# Variants of a minibinder against the ATP synthase gamma chain

The target was the ATP synthase gamma chain from Candidatus Bipolaricaulota.

Target sequence: MAAKLRQLRRRIRNIHHIRQIAKAMYTIAMSQVILRKRELLGARPFSDEALRILSDLASWAKMNFVTHPLLDGNGKPGVGLLVVNADRGLCGRYVDDVNRAASEFLQQKGEAKLILVGDKAIRYFRRGSWPILRTYRRLERPNLSHARQIAKDILDLYTEVGEIHAVYTEFRGELLQKVRVERLLPIPVVLGTPRETLVEPDIPFLLGELGELWLLGRVYRLLLEAKTSEHAARRQAMKAATDNADELLEKLTIQYNKARQQRITLELMDIMGGAEAIREEL

Starting binder sequence: MSYEEALKEFKKLFEEVVENLDDEELKKQLKILGKEILEFAKEDDDDVKKLALKWILVAIDMAQKEIMQKNPELFDKLSDLYDIFEEFYDEME

Predicted complex (target, then binder):
Amino acid sequence: MAAKLRQLRRRIRNIHHIRQIAKAMYTIAMSQVILRKRELLGARPFSDEALRILSDLASWAKMNFVTHPLLDGNGKPGVGLLVVNADRGLCGRYVDDVNRAASEFLQQKGEAKLILVGDKAIRYFRRGSWPILRTYRRLERPNLSHARQIAKDILDLYTEVGEIHAVYTEFRGELLQKVRVERLLPIPVVLGTPRETLVEPDIPFLLGELGELWLLGRVYRLLLEAKTSEHAARRQAMKAATDNADELLEKLTIQYNKARQQRITLELMDIMGGAEAIREEL
Amino acid sequence: MSYEEALKEFKKLFEEVVENLDDEELKKQLKILGKEILEFAKEDDDDVKKLALKWILVAIDMAQKEIMQKNPELFDKLSDLYDIFEEFYDEME
């Protein structure tokens, strides 16, 4: 009985210490979501506007029978897949959901070549059978230089395959992140009636230059989408770990109080039994 | 790798990261965290052990964040250890 009470008290004290440290870490994780979300929101308007301008140019090009491989395809078989995952764990289902979506896409397409971002994608896919052309590790804070290099690798791969897709996690809110599989090349323009007069000269050159600019902006945005989502998922996992400690603390406190009350009851019975024995002797 | 060997490796790698931290208050708090987690991980109570495994994963993540750009070799060792403890944790569910 006394040993059980000491053990329970020690467990309660130690779990309480762990909980306090964890709560401080949860606060730090919150700041990362805020910072990455700010960067993401700044990048979204550029990405959306670049596609709109390129869609207008592509609509004009179609009316004039001008084609470009970035828009109309290159006629080649096979696919490339950009997989964007985390470098670290503790982000709930984030890692597994991305790798599963990528694996399902690859199984549907068959022949494919990979560009991998994040140690968790690299470690998962190096055991598989798909060629890995490039890996990127520990892009703690994605920037335009990272996006430019990845976009270059995508364009190089597009000389060998007919489509390029990306798998990443889209940030929809602090409580909602969703894995997306989307086509990058050929560029998913929206054809319609052009809304502005185009400059006469070299439309194929303009399509190329704007297409590559769009790709750079899109890769940058999806890296930010993924990183913001990763931090949001990690914050949720940190909170869940704190809540698990709270649940165990509550359970152990109930057990401690029950054991303490039982000890008090047994001590009262010993006192009363001793008093009865003395009185009977008298 | 056995559970006991994994705990010894965690202690070794985590202490290596902690001793090289610049923030003295963070170093102090992480030393306390690591010591208490290891005590829980050795207990027979499954609820306590499962909590300890979750907090080992948290501690590894914190360690990896601190050394991400400074020590790639140690980062990779911590990734291997994370996977081992994640498997132990999943087996308890």
């Amino acid at each position: 009985m006394a040993a059980k009470l000491r053990q329970l008290r020690r467990r309660i004290r130690n779990i309480h210490h762990i909980r306090q440290i964890a709560k401080a870490m949860y606060t730090i994780a919150m700041s990362q979501v805020i910072l990455r979300k700010r960067e993401l929101l700044g990048a979204r308007p550029f990405s959306d506007e670049a596609l709109r301008i390129l869609s207008d140019l592509a609509s004009w090009a179609k009316m004039n029978f001008v084609t470009h491989p970035l828009l109309d395809g290159n006629g080649k078989p096979g696919v490339g897949l950009l997989v964007v995952n985390a470098d670290r764990g503790l982000c709930g289902r984030y890692v597994d959901d991305v790798n599963r979506a990528a694996s399902e896409f690859l199984q549907q397409k068959g022949e494919a070549k990979l560009i991998l971002v994040g140690d968790k994608a690299i470690r998962y896919f190096r055991r598989g059978s798909w060629p890995i052309l490039r890996t990127y590790r520990r892009l703690e804070r994605p920037n335009l230089s990272h996006a430019r290099q990845i976009a270059k690798d995508i364009l190089d791969l597009y000389t060998e395959v007919g489509e390029i897709h990306a798998v990443y996690t889209e940030f929809r809110g602090e409580l909602l992140q969703k894995v997306r599989v989307e086509r990058l090349l050929p560029i998913p323009v929206v054809l319609g009636t052009p809304r502005e007069t185009l400059v006469e000269p070299d439309i194929p050159f303009l399509l190329g230059e704007l297409g590559e600019l769009w790709l750079l902006g899109r890769v940058y945005r999806l890296l930010l989408e993924a990183k913001t989502s990763e931090h949001a998922a990690r914050r949720q996992a940190m909170k869940a770990a704190t809540d698990n400690a709270d649940e165990l603390l509550e359970k152990l406190t109930i057990q401690y109080n029950k054991a303490r009350q039982q000890r008090i009851t047994l001590e009262l019975m010993d006192i009363m039994g001793g008093a009865e024995a003395i009185r009977e002797e008298l | 790798m056995s559970y006991e060997e994994a705990l010894k490796e965690f202690k070794k790698l985590f202490e290596e990261v902690v001793e090289n931290l610049d923030d003295e208050e963070l170093k102090k708090q992480l030393k306390i965290l690591g010591k208490e987690i290891l005590e829980f991980a050795k207990e027979d109570d499954d609820d306590v052990k499962k909590l300890a495994l979750k907090w080992i994963l948290v501690a590894i993540d914190m360690a990896q964040k601190e050394i991400m750009q400074k020590n790639p070799e140690l980062f990779d060792k911590l990734s291997d250890l994370y996977d081992i403890f994640e498997e132990f944790y999943d087996e308890m569910e």

All structures and binding outcomes described here were predicted computationally, and none was measured.

## L33I

In the first design, isoleucine replaced binder L33, a helix 2 residue that lay against target I18 and I21. The change was predicted to be strongly deleterious, and the starting design remained the current lead. The variant could not be placed reliably on the target. Because both side chains are hydrophobic, the difference probably lay in shape: isoleucine branches closer to the backbone.

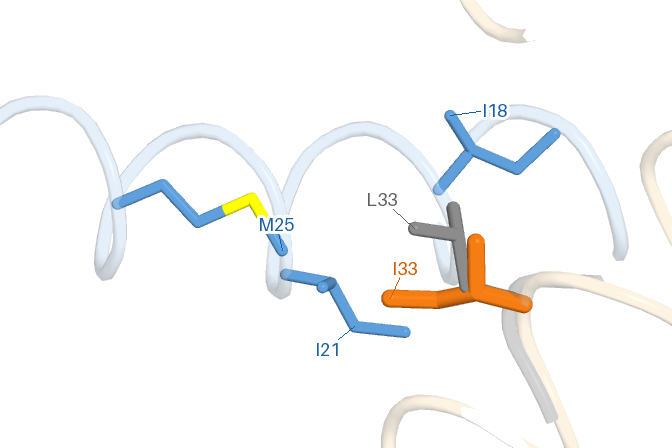
L33I overlaid on the earlier design's pose, with the old side chain in gray, the new one in orange and target I18, I21 and M25 in blue. Each close-up shows one of several predicted models, with close polar atoms joined by dashes; the discussion ignores those that don't recur across predictions.

## D47V

Binder D47, in helix 3, formed a salt bridge with target K251 and was changed to valine. Predicted affinity decreased sharply, so aspartate was kept. No dependable model of the complex emerged, but valine cannot pair with a positive charge, which may explain the loss.

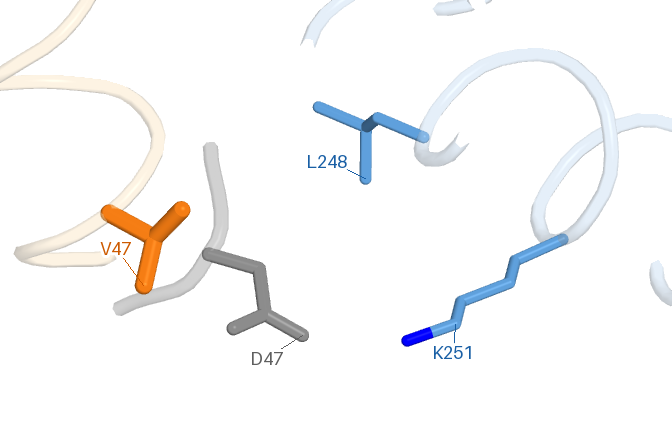
D47V beside target L248 and K251.

## K54Q

Further along helix 3, binder K54 rested on target A241 and was exchanged for glutamine. This change was predicted to be beneficial, and the design became the current lead. Q54 still touched A241 and added a hydrogen bond to target N244. A neutral amide, able to donate and accept hydrogen bonds, plausibly suited this uncharged patch better.

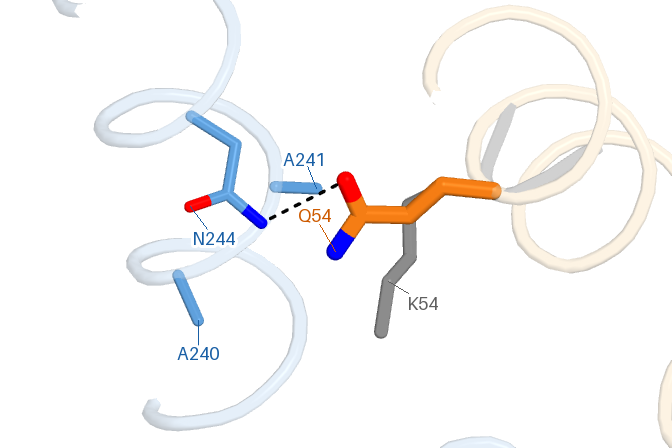
K54Q with target A240, A241 and N244.

## D76N

Asparagine was substituted for binder D76 in helix 4, which formed salt bridges with target R137 and R138 while lying near the similarly charged target D119. Predicted affinity fell far below that of the current lead, and the change was dropped. The binding arrangement was uncertain, but attraction to the arginines may have mattered more than repulsion from D119.

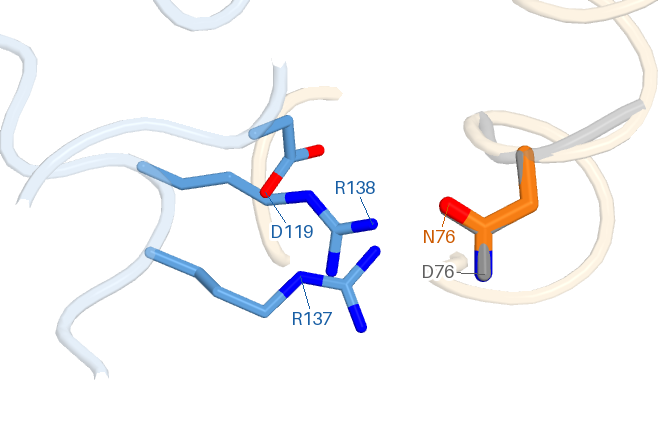
D76N superimposed on the earlier design's pose, near target D119, R137 and R138.

## M62F

The next design put phenylalanine in place of binder M62, the helix 3 residue lying on target M25. Predicted affinity increased, and M62F joined K54Q in the current lead. F62 met the same methionine, perhaps offering it a broader, more rigid surface. Elsewhere, binder Q29 gained a hydrogen bond to target H17, and binder I32 settled against that histidine.

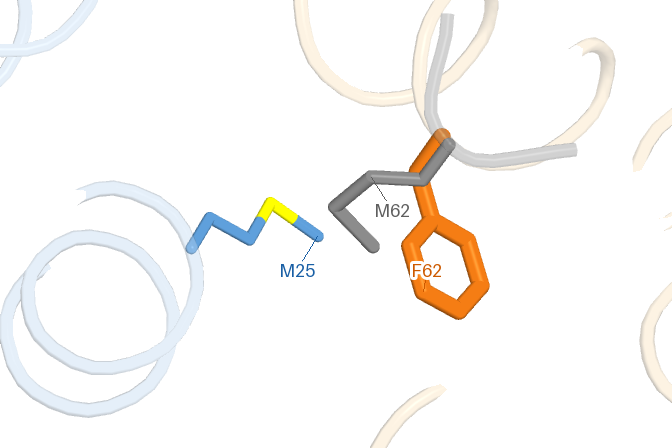
M62F next to target M25.

## Q64F

Binder Q64, which lay along target R88 from helix 3, was also changed to phenylalanine. The result was a large decrease in predicted affinity, and glutamine stayed. F64 still touched R88, but binder Q69 lost its hydrogen bond to the backbone of target R138, and binder Q29 and I32 left target H17. The bulky ring may have shifted how the binder sat.

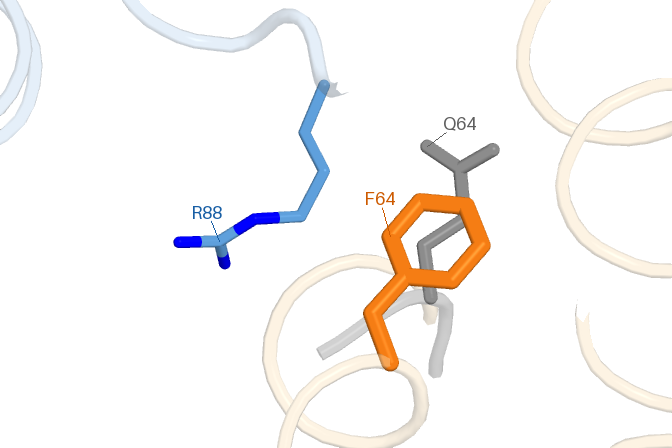
Q64F alongside target R88.

## F40N

In helix 2, binder F40 covered target R11, N14, I15 and I18. Its replacement by asparagine was predicted to be deleterious and was not retained. N40 only grazed N14, I15 and I18. Although nearby binder residues gained contacts, a small polar side chain seemed a poor cover for this partly hydrophobic surface.

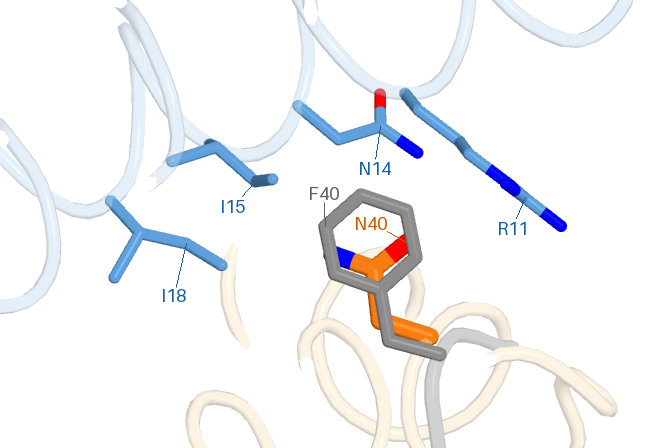
F40N among target R11, N14, I15 and I18.

## F62V

Valine was then tried in place of binder F62, the partner of target M25. Predicted affinity decreased, leaving the current lead unchanged. V62 still reached M25, but binder Q29 and I32 lost their contacts with target H17. Since phenylalanine outranked both methionine and valine, a large aromatic face probably fitted this site best.

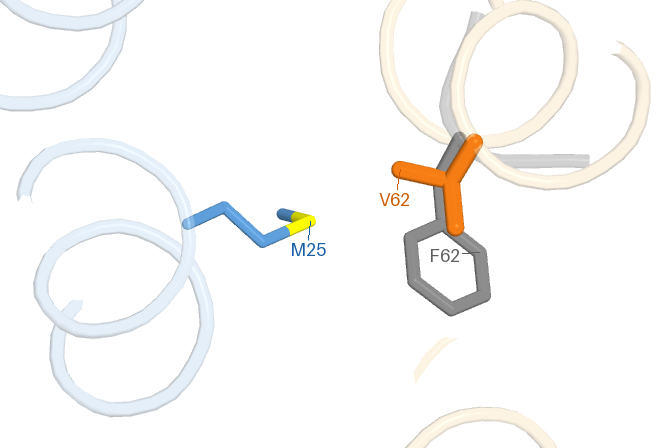
F62V with target M25.

## Q54R

Binder Q54, which touched target A241 and hydrogen-bonded to target N244, was changed to arginine. The change was predicted to be highly deleterious and was discarded. R54 kept the A241 contact without the hydrogen bond, and binder Q29 and I32 again parted from target H17. Like lysine, arginine appeared less suited here than a neutral amide.

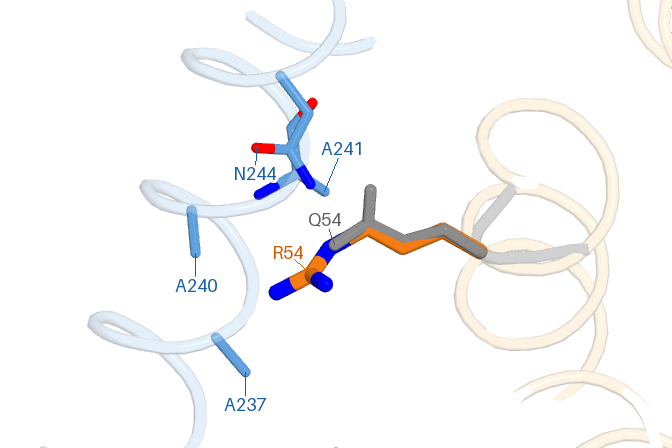
Q54R near target A237, A240, A241 and N244.

## E39V and D83Y

This design combined E39V in binder helix 2 with D83Y in helix 4. E39 had formed a salt bridge with target R10, and D83 had paired with target K120 and R123. Together the changes lowered predicted affinity, and neither was carried forward. V39 had no consistent target contact, while Y83 lay against K120 and R123 without balancing their charge. Lost charge pairing was a likely cause, although the effects of the two changes could not be separated.

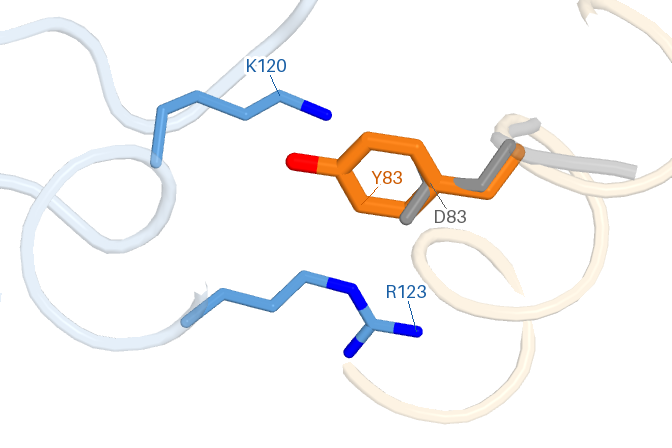
D83Y beside target K120 and R123.

## I37V

Binder I37, in helix 2, only brushed target I18 and was shortened to valine. Predicted affinity dropped steeply, so isoleucine remained. V37 nevertheless packed against I18, and binder D45 gained a salt bridge with target R11. The contacts did not explain this result.

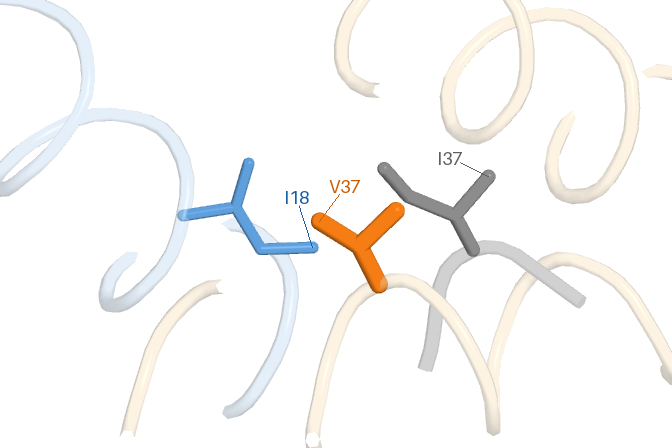
I37V next to target I18.

## D61L

Leucine replaced binder D61, a helix 3 residue that formed salt bridges with target R88 and R234 and touched target L90. This was predicted to be strongly deleterious, and the current lead stood. L61 lay against the same residues and made a backbone hydrogen bond to R88, but the salt bridges were gone. Hydrophobic contact apparently could not substitute for a negative charge between the arginines.

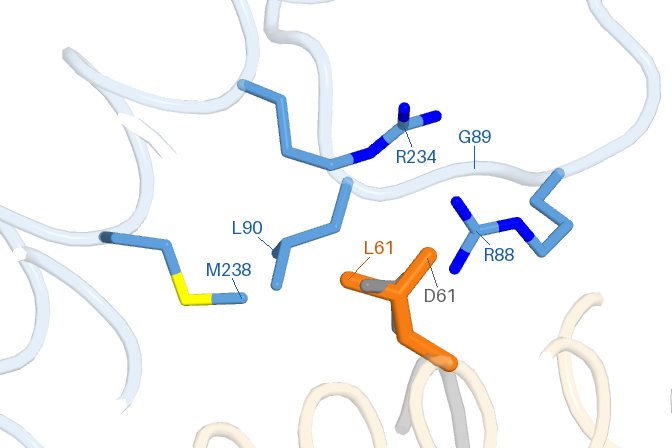
D61L among target R88, G89, L90, R234 and M238.

## F40Y and D76Y

Tyrosine was introduced at both binder F40, which covered target R11, N14, I15 and I18, and binder D76, which paired with target R137 and R138. A large decrease in predicted affinity followed, and both changes were set aside. The complex could not be modelled with confidence. Losing the charge at position 76 would fit the D76N result, but the effect of F40Y alone remained unknown.

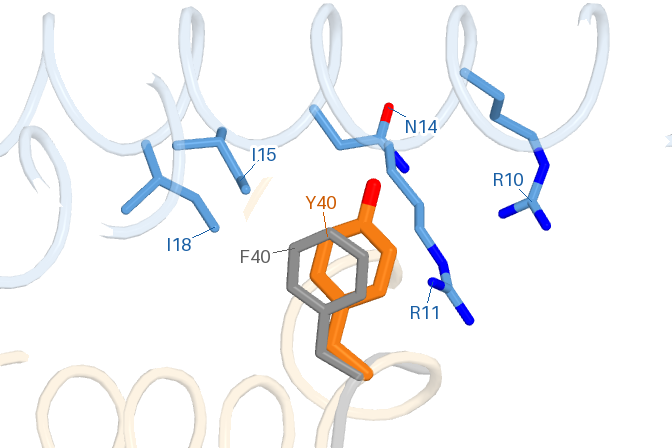
F40Y placed on the earlier design's pose, with target R10, R11, N14, I15 and I18.

## D80P

In helix 4, binder D80 formed a salt bridge with target R123 and was changed to proline. The design had lower predicted affinity than the current lead and was not kept. P80 scarcely reached R123. Proline removed the charge and, lacking a backbone amide hydrogen, may also have disturbed the helix.

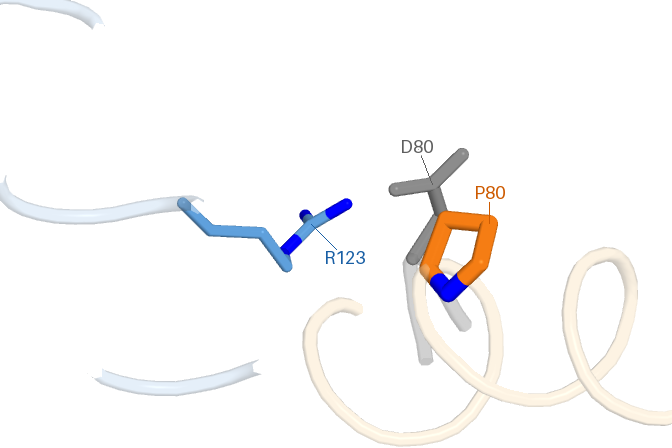
D80P alongside target R123.

## E36S

Binder E36, in helix 2, lay against target N14 and hydrogen-bonded to target H17. Changing it to serine was predicted to be beneficial, and this design became the current lead. S36 hydrogen-bonded to both N14 and H17. Binder L30, E39 and D45 gained contacts with target I21, N14 and R11, respectively, although binder Q29 lost its bond to H17. The shorter side chain may have let the helices sit closer together.

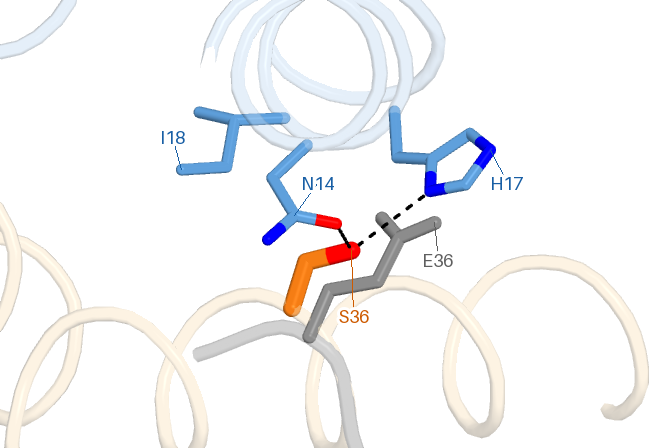
E36S with target N14, H17 and I18.

## F40L and K65Q

Binder F40, over target R11, N14, I15 and I18, became leucine, while binder K65, lying on target R88 from helix 3, became glutamine. Predicted affinity increased, and both changes were kept. L40 retained R11, N14 and I15, binder I37 took up the contact with I18, and binder E39 gained a salt bridge with target R13. Q65 still touched R88. Leucine may have preserved the hydrophobic cover that asparagine lacked, and glutamine may have eased repulsion from R88, but neither change was tested alone.

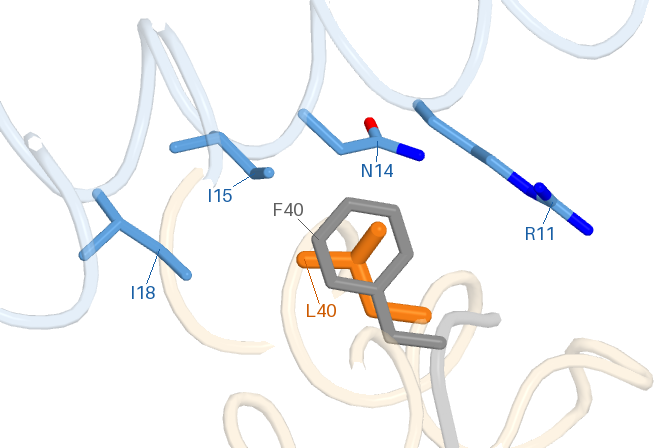
F40L beside target R11, N14, I15 and I18.

## E36S, F40L, K54Q, M62F and K65Q together

The best design carried these five changes. Its predicted affinity was far higher than that of the starting design, and its interface was modelled with confidence.

Final binder sequence: MSYEEALKEFKKLFEEVVENLDDEELKKQLKILGKSILELAKEDDDDVKKLALQWILVAIDFAQQEIMQKNPELFDKLSDLYDIFEEFYDEME

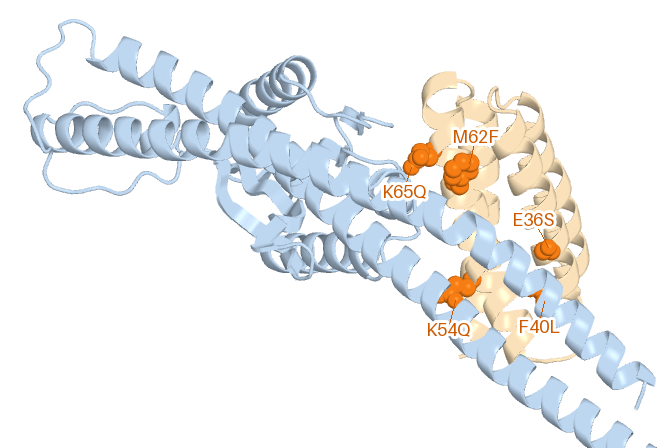
The whole final complex, with the target in pale blue, the binder in pale orange and the side chains that differ from the start as orange spheres.

The predictions favored a hydrophobic core bordered by acidic residues. Binder L33, I37 and L40 covered target I15, I18 and I21, and aromatic F62 met target M25. Binder L51, W55 and V58 extended this surface but were never varied. Acids were preferred at binder positions 47, 61 and 76, facing target K251, R88 with R234, and R138, respectively, with less clear-cut support at positions 39, 80 and 83. Neutral hydrogen-bonding side chains suited the target's asparagines: serine at binder position 36 for N14, and glutamine at 54 for N244. Glutamine at 65 was supported only in combination with L40.

The predictions argued against removing the binder's salt-bridging aspartates, and against a positive charge at 54, asparagine at 40, valine at 62, phenylalanine at 64 or proline at 80. They also favored keeping the exact side-chain shapes at 33 and 37, where even conservative changes were predicted to be strongly deleterious.